Mutations in a nanobody designed against a Flavobacteriaceae N-acetyltransferase

The target was an N-acetyltransferase from Flavobacteriaceae.

Target sequence: MKKESNYTIKQISSVKTYIVRHPVLREGRPIEDCAFDNDDLETTLHFGLYTNNDLVGVATFLLNNNQLFSETNQYQLRGMGVLKSHQGFGFGDSLLQYGEQQIKLKDGALIWFNAREIAIGFYEKNNYQTIGDSFEIKGVGKHYVMYKKL

Starting nanobody (VHH), numbered sequentially along the chain: QVQLVESGGGSVQAGGSLRLSCAASGRTSDILIMAWFRQAPGKERENVAVILVGVPLEYYAESVKGRFTISRDNAKNTVYLQMNSLKPEDTAVYYCAARLRNIGPSTRGPGSYYWGQGTQVTVSS

Predicted starting complex, target first:
């Protein structure tokens, strides 16, 4: 595991997430395609992970209830990414754990998201579980709903 | 409301330069993105360059990379497009655009742009 002692995580603006969203999630597409629904709501939390003053990782948590769960105050994780040059340092784990702490402070009941099949292992290592069967998102591929009660 | 006023358009010979300016007024503190678009006769409006407010990130259409530079004067709420090595293909109406923070309670995709009136750029061979 690479050294991880030289990073900080802080809340950032929605457009600042584009520094990571674009190369990681929207490579080759117009910069405007980095915008997600609800990015600018006051309840939406964007976190950025910095090393050496460079933003290298992002995660977004938005207040959004999924009808699969009965709780109120559910948060949906979206836009998780770490720059390719900085993968393998545990930064994804750090971002996710930091976001979980912040949502607990806001009395969030659980975190859920639609995970690509290839990412399930990462989230299971962080104690997230699948619920229900896989489904297809047209143009994107096979997904599962994953969640963690807080 | 945001109002956008373009200036700096005109006629120039191929190989020349022009600098467009766009002054923003109104709800300028809510601006997240400023951009230049252009529309040539008979063509769809296309994105030329984008600058993010408070973020050191710019985007350029492939057709203008290396020739055009977008920049912003934070104190004056003004965005510029420096256009060098102009070609006849750059002839178009150039529009300044701004996207504001979408703070409503409802879900929306990318925010809508506010548009300026446009300024004509004509590049003769």
């Amino acid at each position: 595991m690479k050294k991880e002692s030289n990073y900080t995580i802080k809340q950032i603006s929605s457009v600042k997430t584009y520094i990571v969203r674009h190369p990681v999630l929207r490579e080759g597409r117009p910069i405007e395609d980095c915008a997600f629904d609800n990015d600018d709501l006051e309840t939406t939390l964007h976190f950025g992970l910095y090393t050496n003053n460079d933003l290298v990782g992002v995660a977004t948590f938005l207040l959004n209830n999924n009808q699969l769960f009965s709780e109120t105050n559910q948060y949906q994780l979206r836009g998780m990414g770490v720059l390719k040059s900085h993968q393998g340092f545990g930064f994804g784990d750090s971002l996710l754990q930091y976001g979980e702490q912040q949502i607990k402070l806001k009395d969030g009941a659980l975190i859920w998201f639609n995970a690509r099949e290839i990412a399930i292992g990462f989230y299971e290592k962080n104690n997230y579980q699948t619920i229900g069967d896989s489904f297809e998102i047209k143009g994107v591929g096979k997904h599962y709903v994953m969640y963690k009660k807080l | 409301q945001v109002q956008l006023v373009e200036s700096g358009g005109g006629s120039v010979q191929a190989g020349g330069s022009l600098r467009l300016s766009c002054a923003a007024s109104g709800r300028t503190s809510d601006i997240l993105i400023m951009a230049w678009f252009r529309q040539a006769p008979g063509k769809e409006r296309e994105n030329v360059a984008v600058i993010l407010v408070g973020v050191p990130l710019e985007y350029y259409a492939e057709s203008v990379k290396g020739r055009f530079t977008i920049s912003r004067d934070n104190a004056k709420n003004t965005v510029y497009l420096q256009m060098n090595s102009l070609k006849p293909e750059d002839t178009a109406v150039y529009y300044c655009a701004a996207r504001l923070r979408n703070i409503g309670p409802s879900t929306r995709g990318p925010g809508s742009y506010y548009w300026g009136q446009g300024t004509q750029v004509t590049v003769s061979s």

All structures and outcomes described here were computed predictions, and none was verified by measurement.

Step 1. Introducing T107A into CDR3 was predicted to leave binding essentially intact. Binder Thr107 had hydrogen-bonded to target Asn38 and rested against it, whereas alanine, which has no hydroxyl, only grazed target Asp37. The threonine's contacts with this target loop therefore appeared dispensable. The starting design remained the current lead.

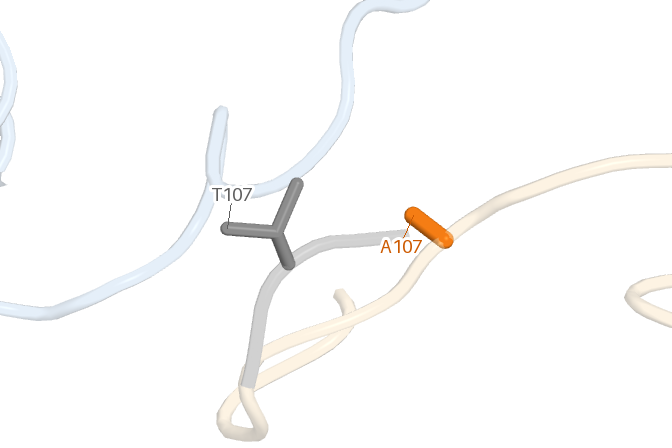
T107A, with the old binder laid onto the new pose, the old side chain gray and the new one orange; target residues, blue in other close-ups, were too distant to draw. These views use one predicted model apiece and draw its polar contacts as dashes; the discussion ignores those that don't recur across predictions.

Step 2. The CDR3 mutation R101S amounted to a downgrade in predicted binding. Binder Arg101 had lain against target Asp40, which the short serine scarcely reached. Elsewhere, binder Tyr59 gained contact with target Pro30, binder Thr107 stopped packing against target Asn38, and binder Arg108 came near the like-charged target Arg29. Losing a long, positive side chain beside an aspartate was a plausible cause, and the mutation was dropped.

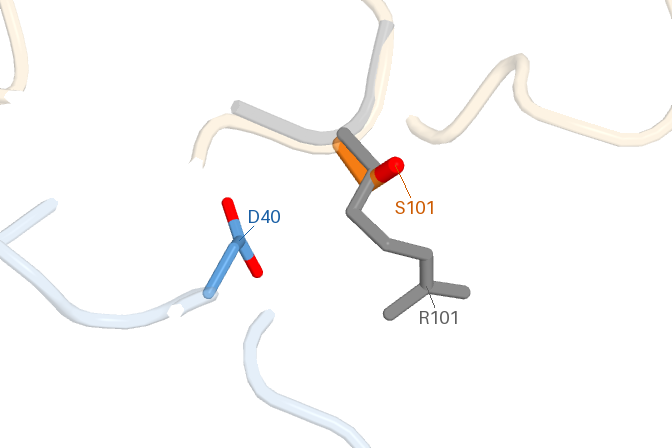
R101S, shown with target Asp40.

Step 3. The binder bearing R108N in CDR3 was predicted to engage the target about as tightly as the current lead. Binder Arg108 had only brushed target Asp37, and asparagine made no stable contact. In this pose there was apparently little interaction to lose. The lead was unchanged.

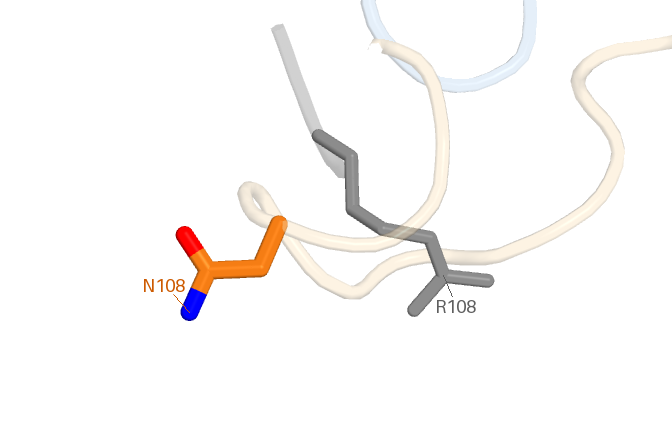
R108N, with the old binder laid onto the new pose and no target residue near enough to draw.

Step 4. When the binder carried G104R in CDR3, its predicted affinity rose. Binder Gly104 had made marginal contact with target Leu41, and arginine touched target Asn38 and Leu41 only lightly. The clearer changes were nearby: binder Pro105 settled against target Leu41 and binder Ser106 gained a backbone hydrogen bond to target Asn38, while binder Thr107 lost its packing there. Replacing a flexible glycine may have favored a better-fitting loop conformation. This variant became the current lead.

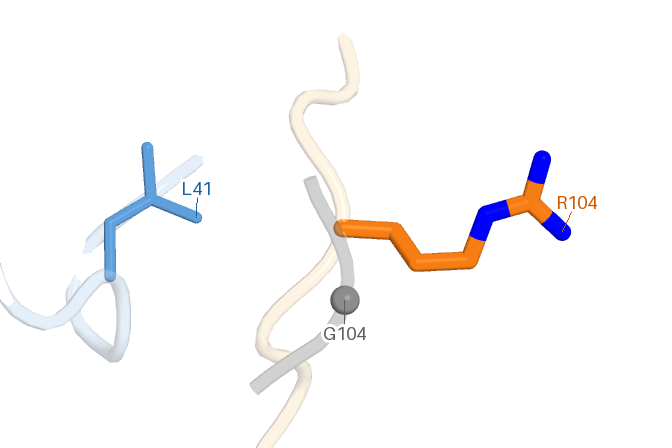
G104R, shown with target Leu41.

Step 5. Introducing L57W into CDR2 left predicted binding about the same. Binder Leu57 had packed against target Ile19, and the larger tryptophan reached both Ile19 and Ile31, two helical residues of the target. The added hydrophobic contact brought no evident benefit, suggesting that bulk at this position was not limiting. The mutation was not kept.

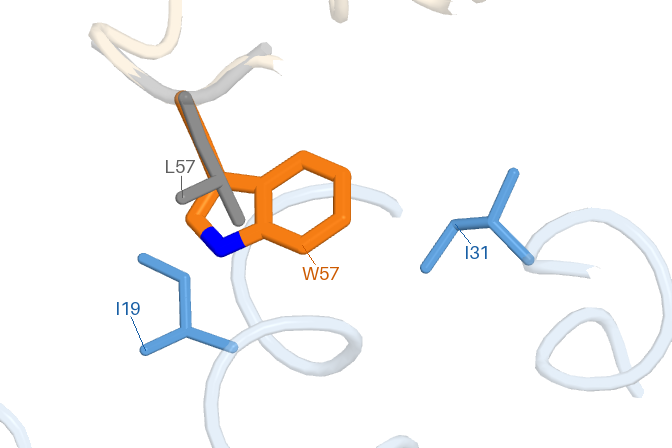
L57W, shown with target Ile19 and Ile31.

Step 6. The CDR3 pair N102K and S106R represented a large downgrade in predicted binding. Binder Asn102 and Ser106 had made backbone hydrogen bonds to target Asp40 and Asn38, respectively. Both bonds disappeared: the lysine only skimmed target Asp40 and Leu41, and the arginine found no lasting partner. Although their charge complemented this acidic loop, the long side chains may have disturbed the backbone fit. Neither mutation was tested alone, and both were discarded.

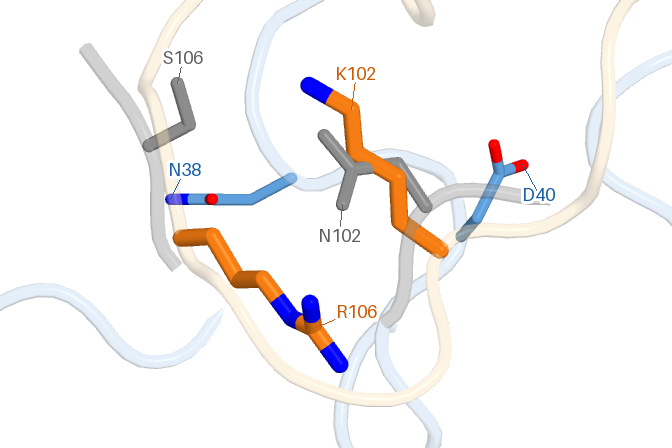
N102K and S106R, shown with target Asn38 and Asp40.

Step 7. The binder bearing R101K was expected to hold the target about as tightly as the current lead. Lysine lay against target Asp40 as arginine had. Together with the serine result, this suggested that a long, positively charged side chain mattered more than arginine's particular guanidinium group. The lead kept Arg101.

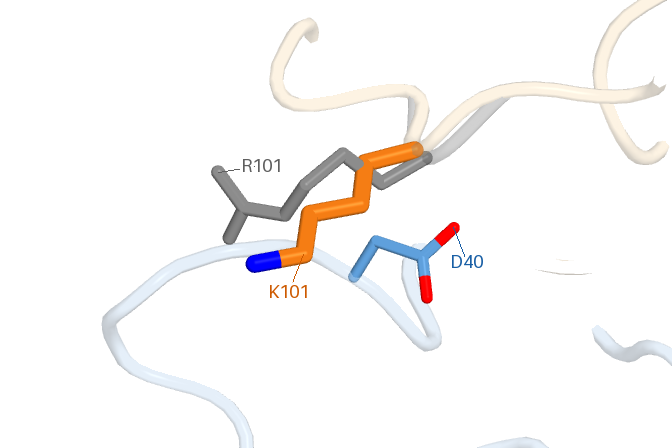
R101K, shown with target Asp40.

Step 8. With S106G and P110S in CDR3, the binder's computed affinity held steady. Binder Gly106 preserved the backbone hydrogen bond to target Asn38, which did not require the serine side chain. Binder Pro110 had rested on target Ala35, whereas its replacement had no persistent contact. The pair was tolerated despite that loss, although offsetting effects could not be excluded. The lead stayed as it was.

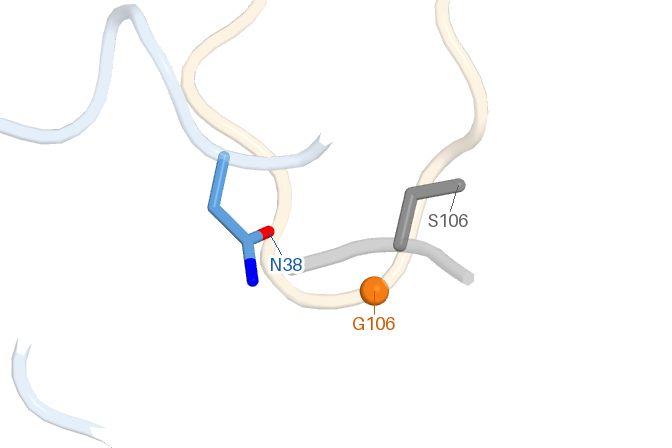
S106G, shown with target Asn38.

Step 9. Introducing L57V in CDR2 together with S106G in CDR3 was predicted to strengthen binding. The shorter binder Val57 gave up the contact with target Ile19, while binder Gly106 kept the backbone bond to target Asn38. Binder Arg108 gained a salt bridge with target Asp37 and a hydrogen bond to the backbone of target Ala35. In exchange, binder Gly109 lost its backbone bond to target Asp37, and binder Pro110 its packing against target Ala35. The newly engaged arginine may have explained the gain, but neither mutation could be credited alone. Both were carried forward into the current lead.

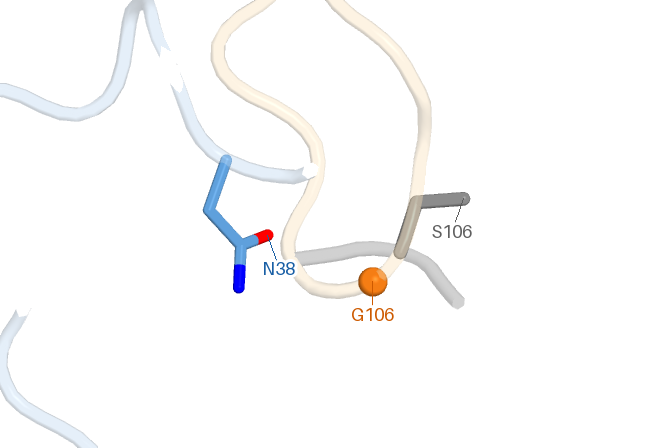
S106G, shown with target Asn38.

Step 10. R101H amounted to a severe downgrade in modelled binding. Binder Arg101 had packed against target Asp40, but histidine made only glancing contact. Histidine is shorter than arginine and mostly uncharged at neutral pH, so the result agreed with those for serine and lysine: this position seemed to need reach and positive charge. The mutation was rejected.

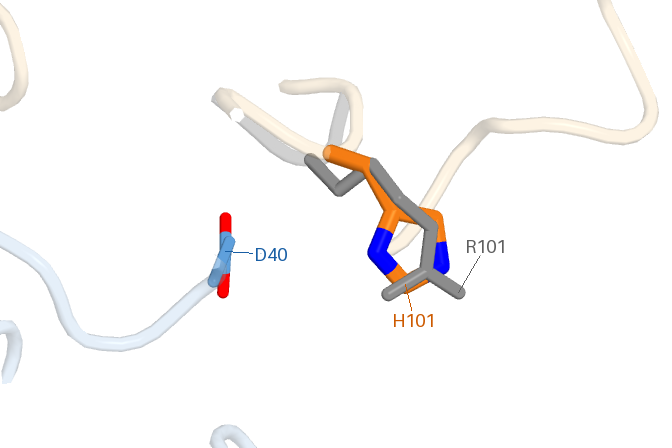
R101H, shown with target Asp40.

Step 11. The binder bearing G109N in CDR3 was predicted to engage the target about as tightly as the current lead. In that lead, binder Gly109 shared a backbone-to-backbone hydrogen bond with target Phe36. Asparagine made no stable contact, and binder Arg108 also lost its bond to the backbone of target Ala35. Neither bond appeared essential, and the lead was retained.

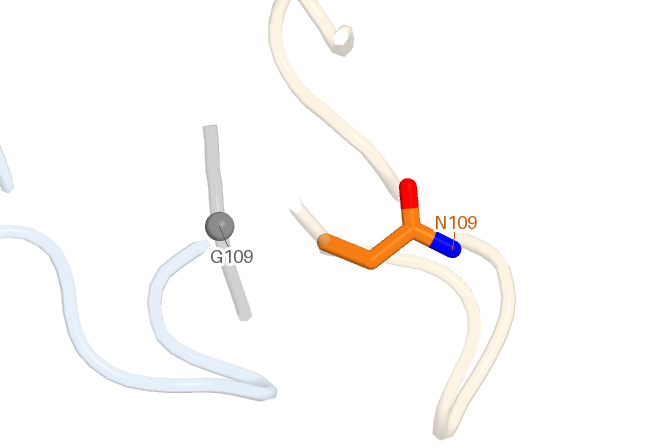
G109N, with the old binder laid onto the new pose and no target residue near enough to draw.

Step 12. When the binder carried G109K, its predicted affinity held steady. The bond to target Phe36 gave way to a backbone hydrogen bond to target Asp37. Binder Pro110 regained its packing against target Ala35, while binder Arg108 lost its hydrogen bond to that residue. The lysine formed no salt bridge, and the exchanged contacts seemed roughly equivalent. The mutation was not adopted.

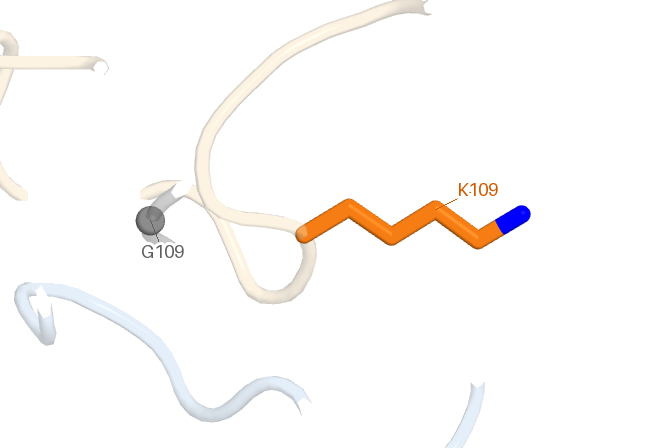
G109K, with the old binder laid onto the new pose and no target residue within drawing distance.

Step 13. Introducing Y113K into CDR3 was predicted to leave binding intact. The hydrogen bond from binder Tyr113 to target Glu32 became a salt bridge, and binder Arg108 lost its bond to the backbone of target Ala35. This helical glutamate apparently accepted either a neutral donor or a positive partner, with no net advantage from the charge. The lead kept Tyr113.

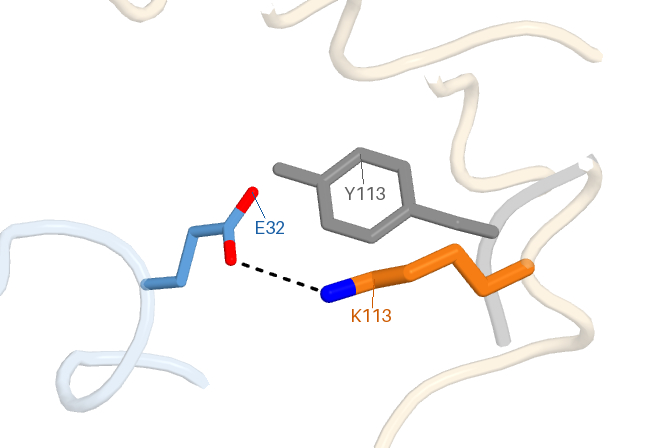
Y113K, shown with target Glu32.

Step 14. The CDR1 mutation L32F represented a large downgrade in predicted binding. Binder Leu32 had sat against Val15 in a target helix. With phenylalanine, the binder could not be placed reliably on the target, so no new contacts could be assigned. A rigid aromatic ring may have been too bulky for the site, but this remained conjecture. The lead kept Leu32.

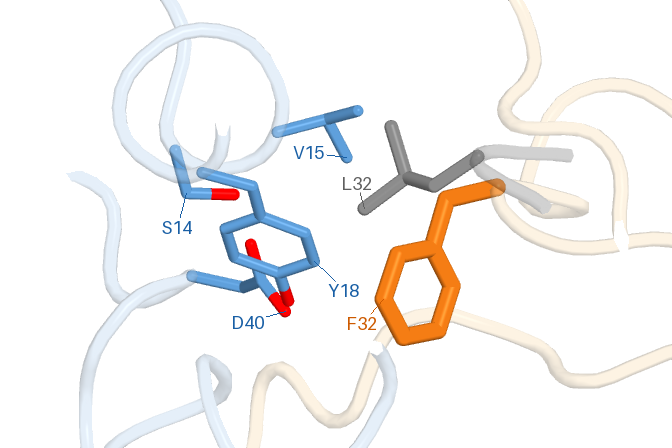
L32F, shown with target Ser14, Val15, Tyr18 and Asp40.

Step 15. The binder bearing G109A was expected to bind about as tightly as the current lead. A backbone hydrogen bond to target Asp37 replaced the one to target Phe36. Binder Arg108 lost both its bond to target Ala35 and its salt bridge with target Asp37. That these losses were tolerated cautioned against attributing the gain in step 9 to the arginine alone. The lead was unchanged.

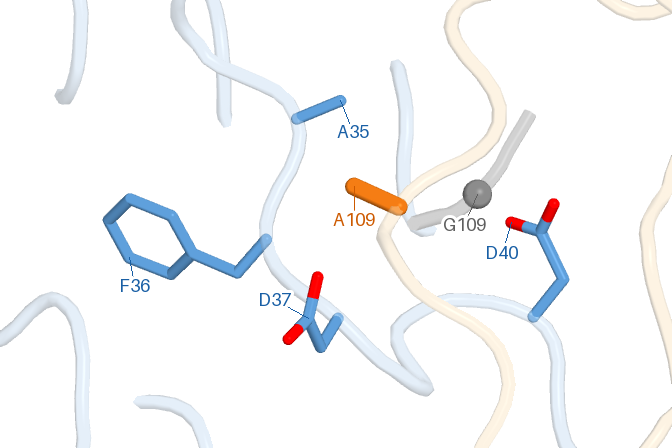
G109A, shown with target Ala35, Phe36, Asp37 and Asp40.

Step 16. With R99K in CDR3, the binder's computed affinity rose. Binder Arg99 had hydrogen-bonded to target Tyr18 in the starting design, but in the current lead it merely grazed target Glu32. Lysine retained the positive charge and the same faint contact, so the contacts did not explain the improvement. This variant became the current lead.

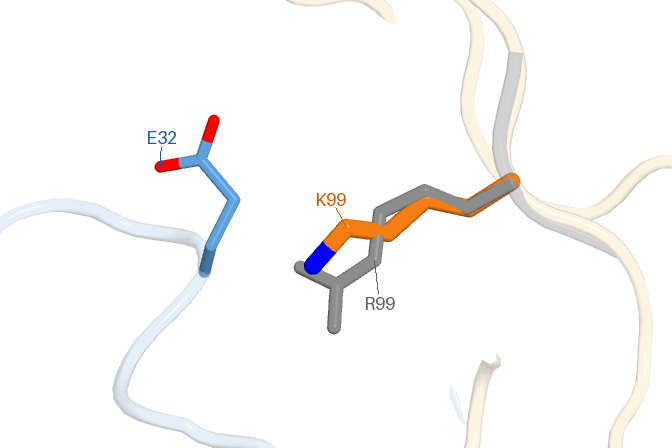
R99K, shown with target Glu32.

Step 17. Introducing I103F and P110Q into CDR3 was predicted to lower binding. Binder Ile103 had lightly touched target Asp40 and Leu41, and phenylalanine added only a similar touch on target Glu42. Binder Pro110 had marginal contacts with target Tyr18, Ala35 and Asp40, whereas glutamine hydrogen-bonded to Tyr18 and Asp40 and added a backbone bond to the latter. Meanwhile, binder Arg108 lost its salt bridge with target Asp37, a loss tolerated in step 15. Added bulk or a less constrained loop might have outweighed the new bonds, but the two mutations were not separated. Neither was kept.

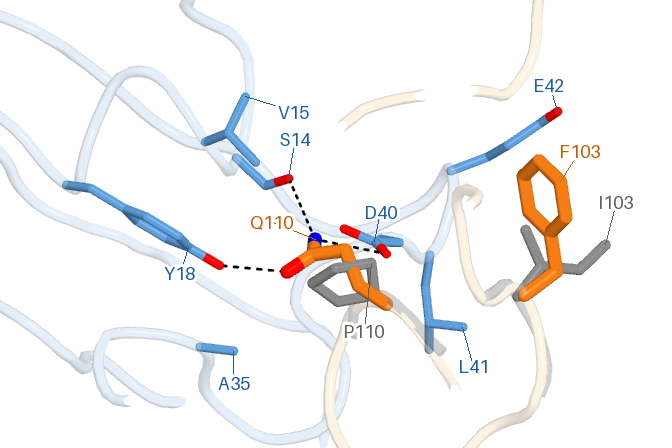
P110Q and I103F, shown with target Ser14, Val15, Tyr18, Ala35, Asp40, Leu41 and Glu42.

Step 18. I33V in CDR1 combined with N102S in CDR3 amounted to a large downgrade in predicted binding. Binder Ile33 had brushed target Val15 and Tyr18, and the smaller valine brushed only Val15. Binder Ser102 retained the backbone hydrogen bond that asparagine had made to target Asp40. These small differences did not account for the size of the loss or reveal which mutation caused it. Both were discarded.

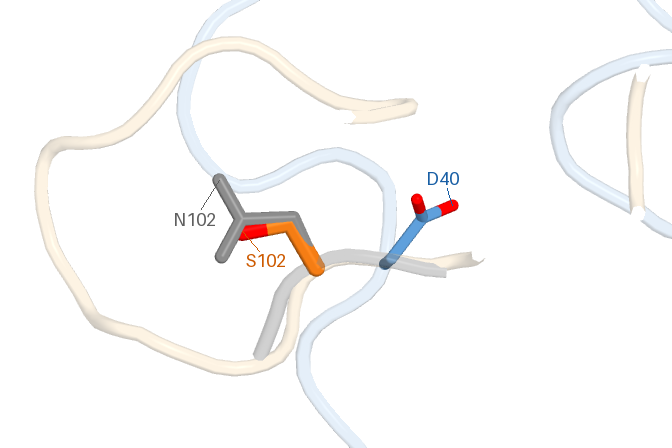
N102S, shown with target Asp40.

The best design overall was the lead from step 16, carrying L57V, R99K, G104R and S106G. It was predicted to bind far better than the starting design, and its interface was modelled with confidence.

Final sequence: QVQLVESGGGSVQAGGSLRLSCAASGRTSDILIMAWFRQAPGKERENVAVILVGVPVEYYAESVKGRFTISRDNAKNTVYLQMNSLKPEDTAVYYCAAKLRNIRPGTRGPGSYYWGQGTQVTVSS

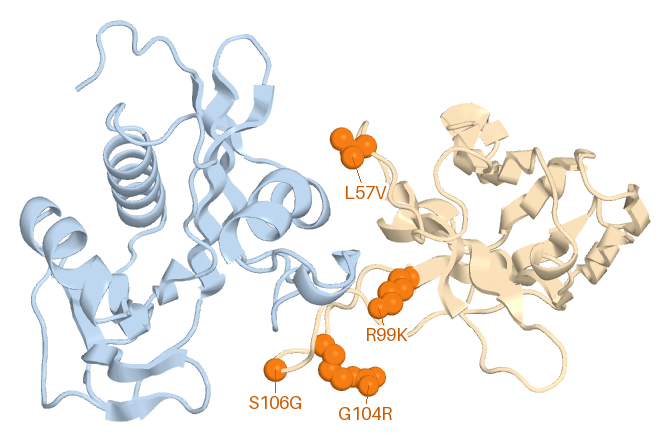
The final complex, with the target pale blue, the binder pale orange and the side chains that differ from the start shown as orange spheres.

Taken together, the predictions favored hydrophobic side chains against the target's helices. Binder Leu32, Leu52 and Val55 covered target Val15, with Leu52 also reaching target Tyr18 and Val55 reaching target Lys16 and Ile19. Binder Val50 and Tyr59 met target Ile31. Of these binder positions only 32 was varied, and leucine was strongly preferred to phenylalanine. Extra bulk at binder position 57 added nothing.

Along the target's acidic loop, the predictions favored a long, positive side chain, arginine or lysine, at binder position 101 against target Asp40. They also favored a close CDR3 backbone fit, with hydrogen bonds from binder Asn102 to target Asp40 and from binder Gly106 and Thr107 to target Asn38. Binder Arg104 and Lys99 were preferred despite little direct contact, as was Val57 paired with Gly106. Binder Arg108 engaged target Ala35 to Asp37, although its polar bonds could be lost without evident cost. Binder position 109 accepted several side chains, and position 113 accepted tyrosine or lysine opposite target Glu32. The changes to avoid, according to the predictions, were serine or histidine at binder position 101, phenylalanine at 32, and the pairs N102K with S106R, I33V with N102S, and I103F with P110Q.